Designing a minibinder against a bacterial response regulator

The target is a two-component system response regulator from an Acidobacteriota bacterium: MSAQRNILLIEDEASDALLIKRAFEKAGFDFKFWRLKHGEEAINYLSGVSPFDDRETHPLPDVILLDIKLPRRTGFEVLEWLRSQPPGLSRIPVVMLTSSRHSVDVNRAYDLRANGYLTKPDTAHQLQEMMMDFKKYWLHWNEQPEARAEVDQYRLR

The starting design is a 69-residue minibinder: NNPSLARMNPPDRRLMLFIMSLLDDFTAEHRAGQITRYDLRRLLRTFYRFARGLGNTDEMAEVERVWAE

Folding the sequences together gives this model.
């Protein structure tokens, strides 16, 4: 019995979020998705600020799919903030999922320690390939960092 | 039953059927009030592009035309 992975999708365009979520679900991938609409909401969720203070209802993700163009705070601002946090948050894998192929954006994401950079699929084949590769890496091969709950008990606050 | 689908090689046909099944789901969700008309229309444009890339735009164009009516 494989462990279910929690994916936090940060995407302001509902149609893009729906496509990704449903395609993964219909392909039978054992992921559970949470979707947030803007960067400020993402920071509040990851910080555990109300209404996201119950981690049973709003678990920390195993991987974040992060768009660059977000209202309130950009994807780069969210990533930069996350990487400045204590290890329980700063180690969470972040894969950019965005329409931009511009090398400036790619380089900036990796400078901010993104773990990957994916462009949104333009074709059915690209969607299929992305889903299969994501499943293979995240469900089969990837080793996850230490869970936040274990790190938090050492903070004692 | 669909001549455009029958002409597709088997992997592309399976992928087209997968795409069509997603569209059916979103259409049902829209009828149930779970997604907005504007979100469905944006999804239809994406699925049209996907169908075009698979060489089956005639069927998707027909569905899109009927939906827009």
């Amino acid at each position: 019995m494989s462990a279910q992975r929690n994916i936090l999708l940060i995407e302001d365009e509902a149609s893009d979020a729906l496509l990704i979520k449903r395609a993964f679900e219909k392909a039978g991938f054992d992921f559970k998705f949470w979707r947030l609409k803007h960067g400020e909401e993402a920071i509040n969720y990851l910080s555990g600020v109300s209404p996201f203070d119950d981690r049973e209802t709003h678990p920390l993700p195993d991987v974040i799919l992060l768009d660059i163009k977000l209202p309130r705070r950009t994807g780069f601002e969210v990533l930069e903030w996350l990487r400045s946090q204590p290890p329980g948050l700063s180690r969470i894998p972040v894969v950019m999922l965005t329409s931009s192929r511009h090398s400036v954006d790619v380089n900036r994401a990796y400078d901010l320690r993104a773990n990957g950079y994916l462009t949104k699929p333009d074709t059915a084949h690209q969607l299929q390939e992305m889903m299969m590769d994501f499943k293979k890496y995240w469900l089969h091969w990837n080793e996850q960092p230490e869970a936040r709950a274990e790190v938090d008990q050492y903070r004692l606050r | 039953n669909n001549p455009s689908l029958a002409r597709m090689n088997p992997p592309d046909r399976r992928l087209m059927l997968f795409i069509m099944s997603l569209l059916d789901d979103f259409t049902a969700e829209h009828r149930a009030g779970q997604i907005t008309r504007y979100d469905l229309r944006r999804l239809l444009r994406t699925f049209y592009r996907f169908a075009r890339g698979l060489g089956n735009t005639d069927e998707m164009a027909e569905v899109e035309r009927v939906w827009a009516e």

The site combines a helical stretch of the target, Ala14 to Ala27, with the neighbouring loop residue Glu13 and a segment from Pro121 to Gln128. The binder meets it mainly through its second and third helices.

All structures and outcomes here come from evaluating computer models, not from measurement. Every mutation is in the binder, and each candidate is built from and compared with the reference, the best design so far.

What happens with Leu15Phe and Phe18Tyr together?

Result: The candidate is predicted to bind far more weakly, with no reliable pose. In the reference, both second-helix residues rest on the target: Leu15 on Ala124, His125 and Gln128, and Phe18 on Ala23, Lys26, Ala27 and Met131. Extra bulk or a buried hydroxyl may fit poorly.

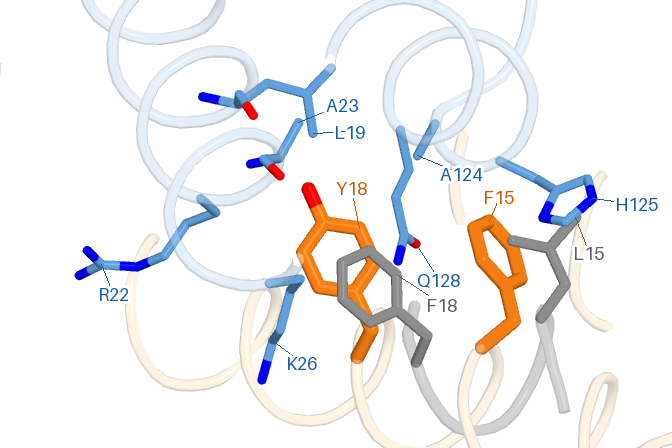
Leu15Phe and Phe18Tyr near target Ala23, Lys26, Ala124 and His125, with old side chains gray, new ones orange and target residues blue. The close-ups each come from a single predicted structure, whose polar contacts are dashed; the discussion ignores those that don't recur across predictions.

Can aromatic rings replace two second-helix acids, through Asp25Trp and Glu29Tyr?

Result: Predicted affinity decreases sharply, and the placement becomes uncertain. Asp25 and Glu29 form salt bridges with target Lys26 and Arg22, respectively. Neutral rings cannot supply that charge pairing.

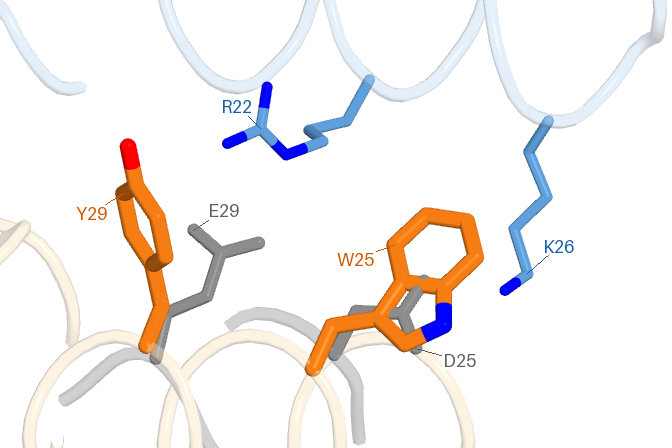
Asp25Trp and Glu29Tyr overlaid on the earlier pose, with target Arg22 and Lys26.

What about Met20Gln, in the same helix?

Result: This candidate is predicted to bind more tightly and becomes the reference. Neither methionine nor the more polar glutamine holds a steady contact with the target, so the contacts leave the gain unexplained.

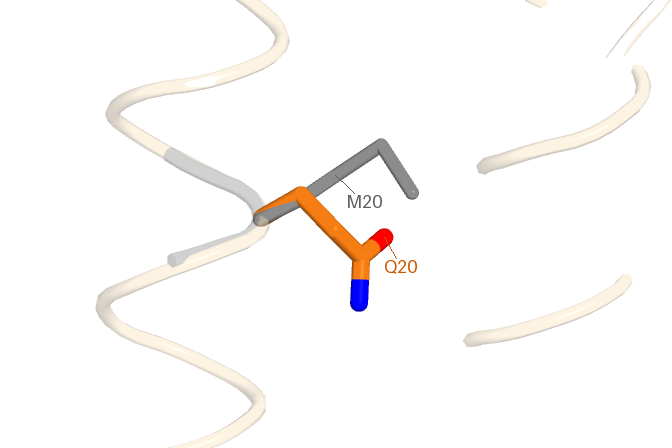
Met20Gln, with no target residue near enough to draw.

How do Glu29Lys and Arg42His fare?

Result: They come out far behind in the prediction, without a dependable pose. Lysine puts a positive charge where Glu29 pairs with target Arg22. On the third helix, Arg42 forms a salt bridge with target Glu13 and a hydrogen bond with Ser15, which a shorter, mostly neutral histidine would struggle to keep. Either mutation could be responsible.

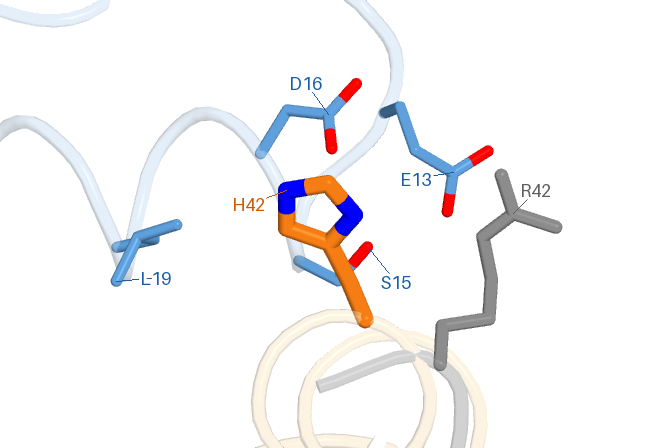
Arg42His overlaid on the earlier pose, near target Glu13 and Ser15.

Does Leu43Met, one hydrophobic residue for another, make a difference?

Result: Predicted affinity falls steeply, and no convincing complex emerges. Leu43, on the third helix, sits against target Ser15 and Leu19. Its branched shape may matter as much as its hydrophobicity.

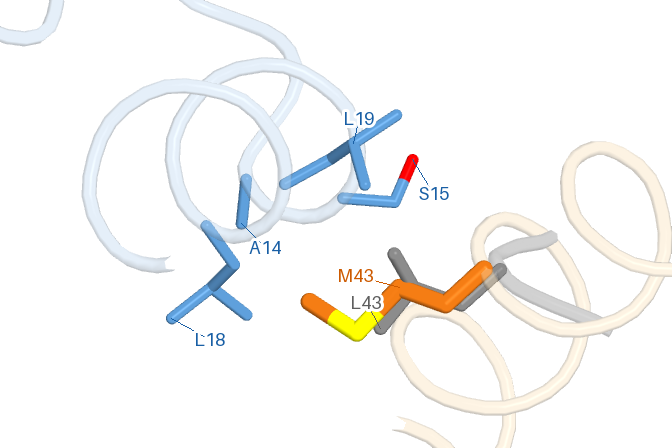
Leu43Met overlaid on the earlier pose, near target Ser15, Leu18 and Leu19.

Suppose the second helix takes Leu15Tyr and Ser21Phe. What follows?

Result: Much weaker binding is predicted, with no trustworthy pose. Rings replace the leucine beside target Ala124, His125 and Gln128 and the small serine touching target Lys26. Crowding is plausible at either spot.

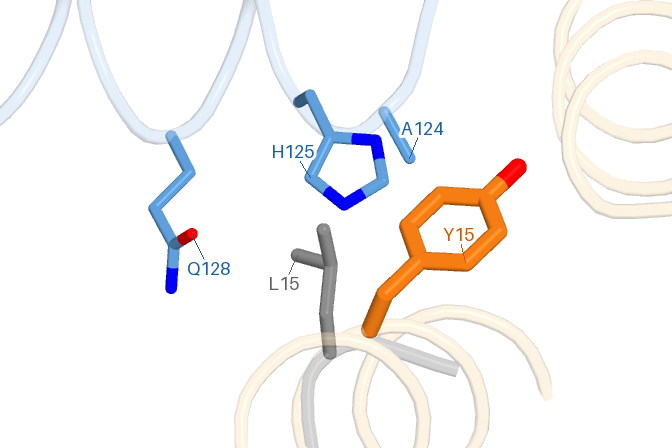
Leu15Tyr overlaid on the earlier pose, with target Ala124, His125 and Gln128.

And Glu29Lys paired with Leu54Gln?

Result: The pair falls far behind in the prediction and cannot be placed reliably. The charge facing target Arg22 is reversed again, while third-helix Leu54, which rests on target Ala124, turns polar. Their separate costs are unknown.

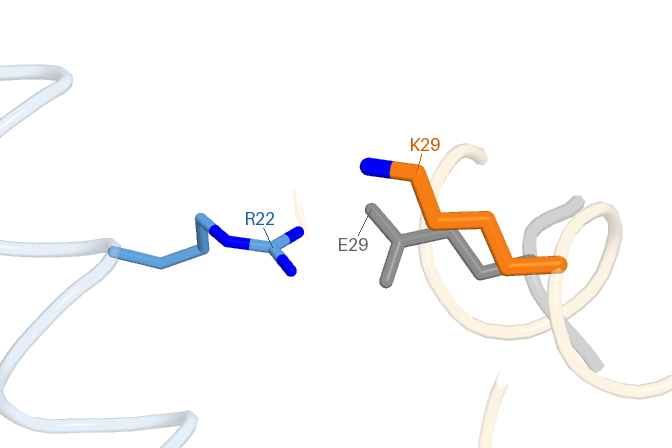
Glu29Lys overlaid on the earlier pose, beside target Arg22.

Where do Leu15His and Glu29Gln lead?

Result: Predicted affinity decreases greatly, leaving the pose in doubt. Histidine brings a polar ring to the leucine's patch around target Ala124. Glutamine keeps glutamate's shape but cannot form its salt bridge to target Arg22. Either could account for the drop.

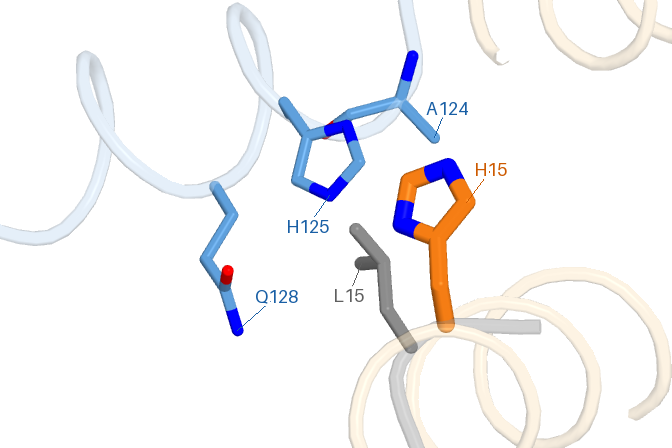
Leu15His overlaid on the earlier pose, with target Ala124, His125 and Gln128.

What does Leu43His do alone?

Result: It is predicted to bind far more weakly, with no settled placement. A flat, polar ring is probably a poor substitute for leucine against target Ser15 and Leu19. Together with the methionine result, this suggests a spot that is particular about shape.

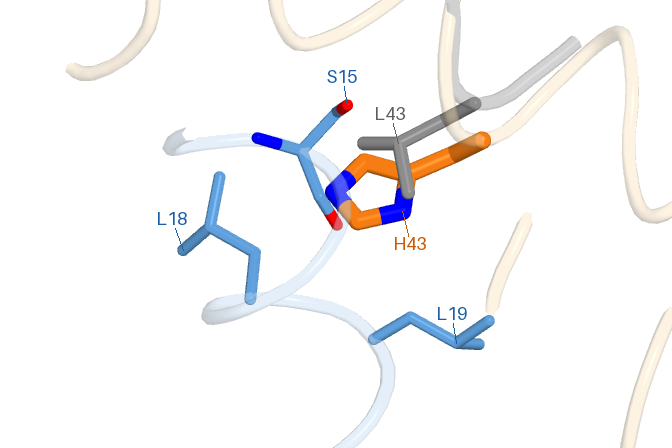
Leu43His overlaid on the earlier pose, near target Ser15, Leu18 and Leu19.

How does the design respond to Phe26Gly?

Result: Predicted affinity drops sharply, and the model finds no reliable arrangement. The binder's Phe26 covers target Leu18 and Arg22. Glycine removes that packing surface and may also loosen the second helix.

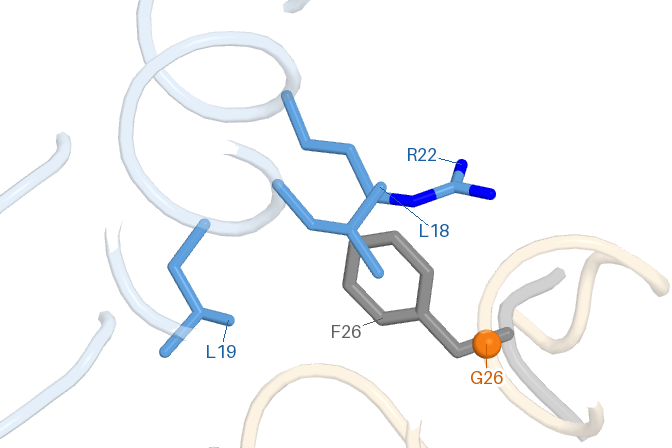
Phe26Gly with target Leu18, Leu19 and Arg22.

What comes of combining Pro3Ser, Ser21Glu and Phe50Trp?

Result: The candidate comes out behind in the prediction, despite some new polar contacts. Position 3, in the first helix, has no steady target contact either way. Glu21 gains a salt bridge to target Lys26. On the third helix, Trp50 keeps Phe50's packing on target Leu19, Thr123 and Ala124 and hydrogen-bonds to the Asp122 backbone, but loses Leu127.

Elsewhere, the binder's Phe18 shifts from target Ala23 toward Ala124, Leu127 and Gln128, its Leu15 loses Gln128, and its Asp12 loses a hydrogen bond to His125. This rearrangement may outweigh the gains.

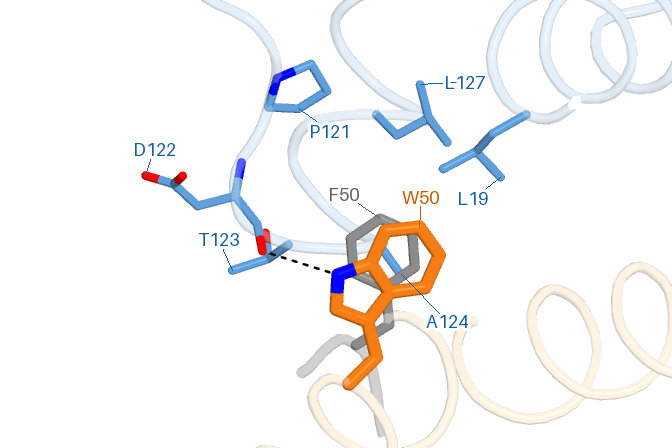
Phe50Trp among target Leu19, Asp122, Thr123, Ala124 and Leu127.

What about Phe26Leu with Phe50Met?

Result: This candidate is predicted to bind much more weakly, and its pose is unresolved. Two rings disappear at once, one from target Leu18 and Arg22, the other from target Leu19 and the Asp122 to Leu127 region. This pairing cannot tell us which matters.

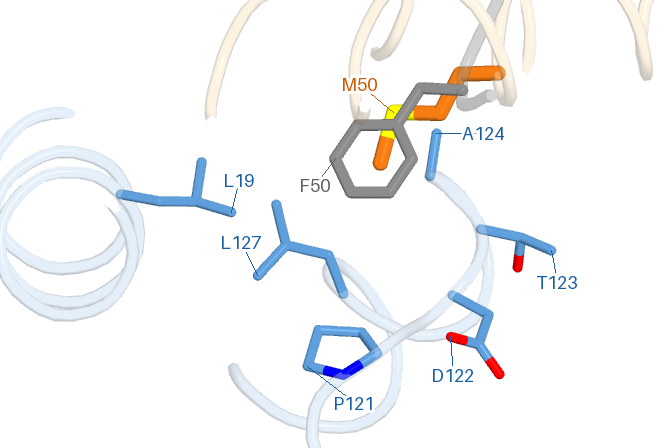
Phe50Met overlaid on the earlier pose, near target Leu19, Thr123, Ala124 and Leu127.

What is the effect of Glu29Arg by itself?

Result: Predicted affinity decreases steeply, with no credible pose. An arginine now replaces the acid paired with target Arg22, presumably turning attraction into repulsion. This isolates position 29 and fits the losses in every earlier candidate that removed its charge.

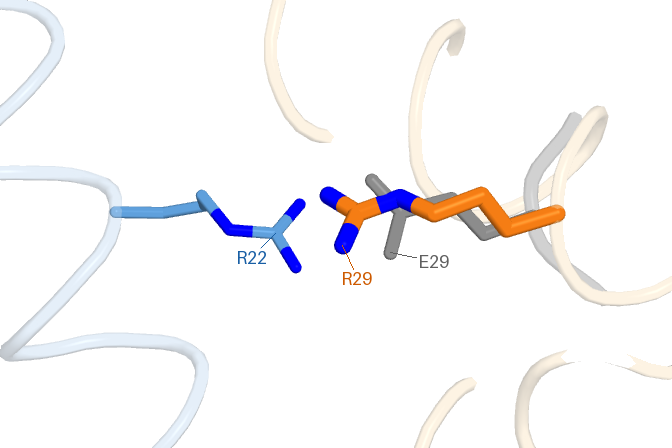
Glu29Arg overlaid on the earlier pose, beside target Arg22.

How do Leu40Phe and Phe50Met, both in the third helix, compare with the reference?

Result: They come out ahead in the prediction, and both are carried forward. Position 40 has no steady target contact before or after. Met50 keeps target Thr123, Ala124 and Leu127, gives up Leu19 and Asp122, and reaches Pro121. The binder also adds packing from Phe18 to target Leu127 and from Leu43 to target Leu18, plus a salt bridge from Asp25 to target Arg22.

Flexible methionine may let the helices settle differently, though neither mutation can be credited alone. Its acceptance here casts suspicion on Phe26Leu in the earlier pairing.

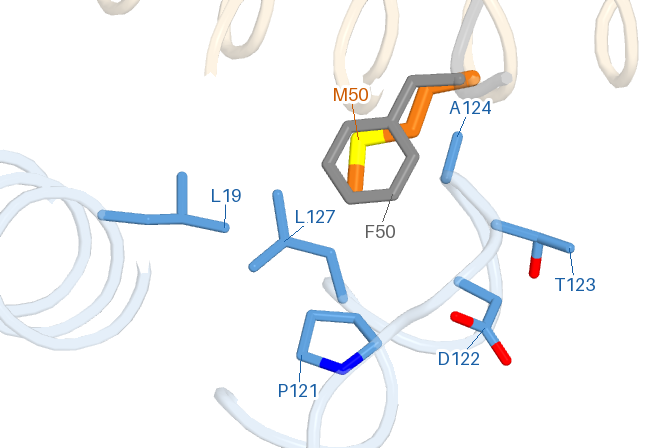
Phe50Met with target Pro121, Thr123, Ala124 and Leu127.

From this reference, what do Leu43Arg and Met50Tyr bring?

Result: Far weaker binding is predicted, without a dependable placement. Arginine puts a charge where Leu43 meets target Ser15, Leu18 and Leu19. Tyrosine puts a rigid ring where Met50 lies along target Pro121 to Leu127. The earlier losses at position 43 make arginine a likely contributor.

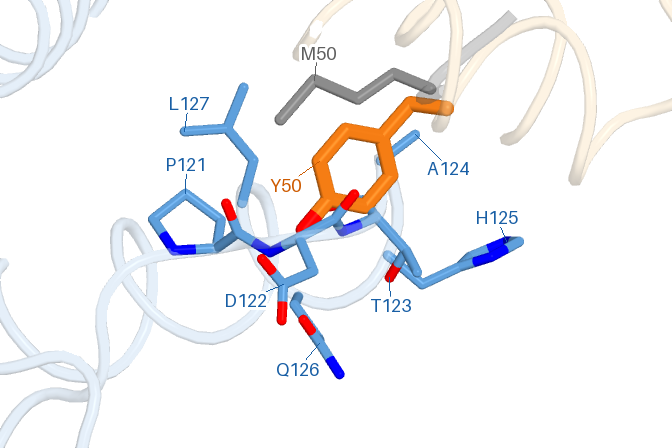
Met50Tyr overlaid on the earlier pose, near target Pro121, Thr123, Ala124 and Leu127.

What happens with Thr46Ile, also in the third helix?

Result: Predicted affinity is essentially unchanged, so the reference stays. Threonine only grazes target Leu19, whereas isoleucine packs against it. An added hydrophobic contact need not bring a net gain.

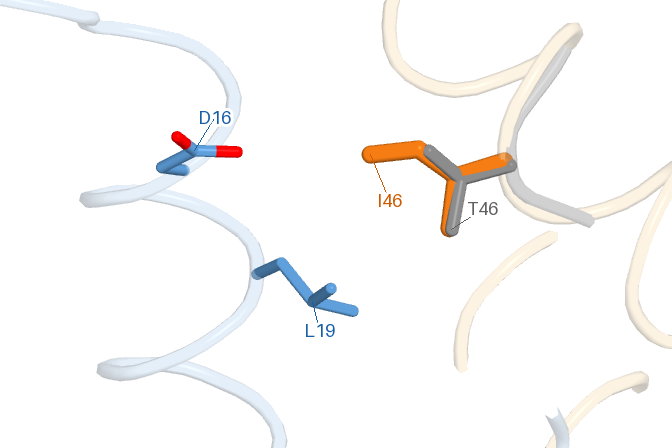
Thr46Ile near target Asp16 and Leu19.

And Gln34Glu, Tyr38Arg and Glu59Met together?

Result: Predicted affinity increases, making this the reference. Third-helix Tyr38 hardly reaches target Glu13, but Arg38 forms a salt bridge with it, and the binder's Ile19 gains packing on target Leu127. Positions 34, in a loop, and 59, in the fourth helix, have no steady target contact before or after. The bridge is a plausible explanation, but it is not tested separately.

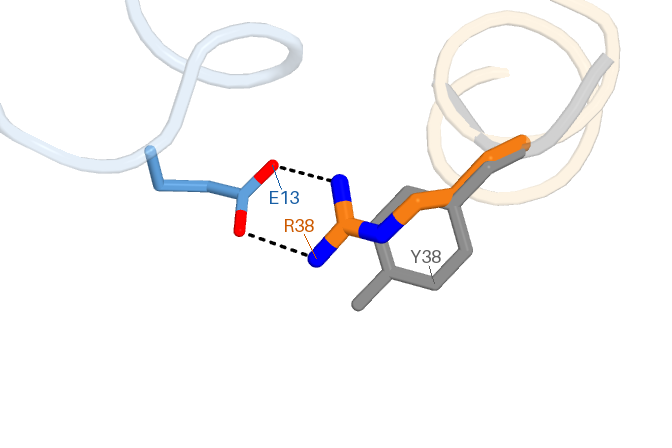
Tyr38Arg beside target Glu13.

The best design overall carries Met20Gln, Gln34Glu, Tyr38Arg, Leu40Phe, Phe50Met and Glu59Met. It is predicted to bind far more tightly than the start, with a confidently modelled interface.

Its sequence is: NNPSLARMNPPDRRLMLFIQSLLDDFTAEHRAGEITRRDFRRLLRTFYRMARGLGNTDMMAEVERVWAE

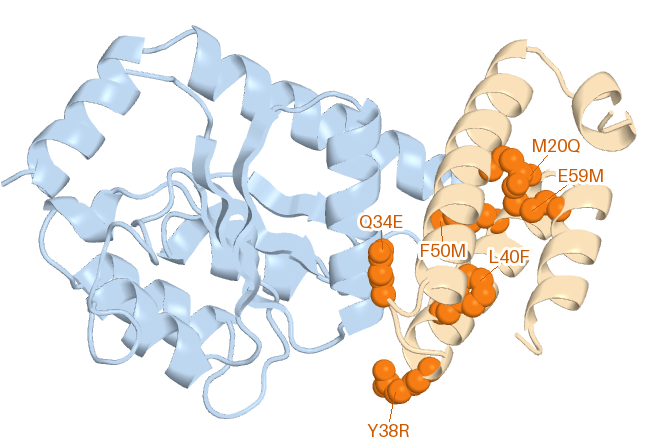
The final complex, with the target pale blue, the binder pale orange and side chains that differ from the start as orange spheres.

What does this target want from a binder? The predictions favor a well-fitted hydrophobic centre. Binder Phe26 and Leu43 cover target Leu18 and Leu19, while binder Leu15, Phe18, Ile19, Met50 and Leu54 meet the region around target Ala124 and Leu127. Methionine suits position 50, at least alongside Phe40.

Around that centre they favor complementary charges: acids at binder positions 25 and 29 for target Arg22 and Lys26, and arginines at 38 and 42 for target Glu13.

They disfavor reversing the charge at binder position 29, shrinking Phe26 or replacing Leu43, even with methionine. Rings at position 15 also look unpromising, although they are tested only alongside other mutations.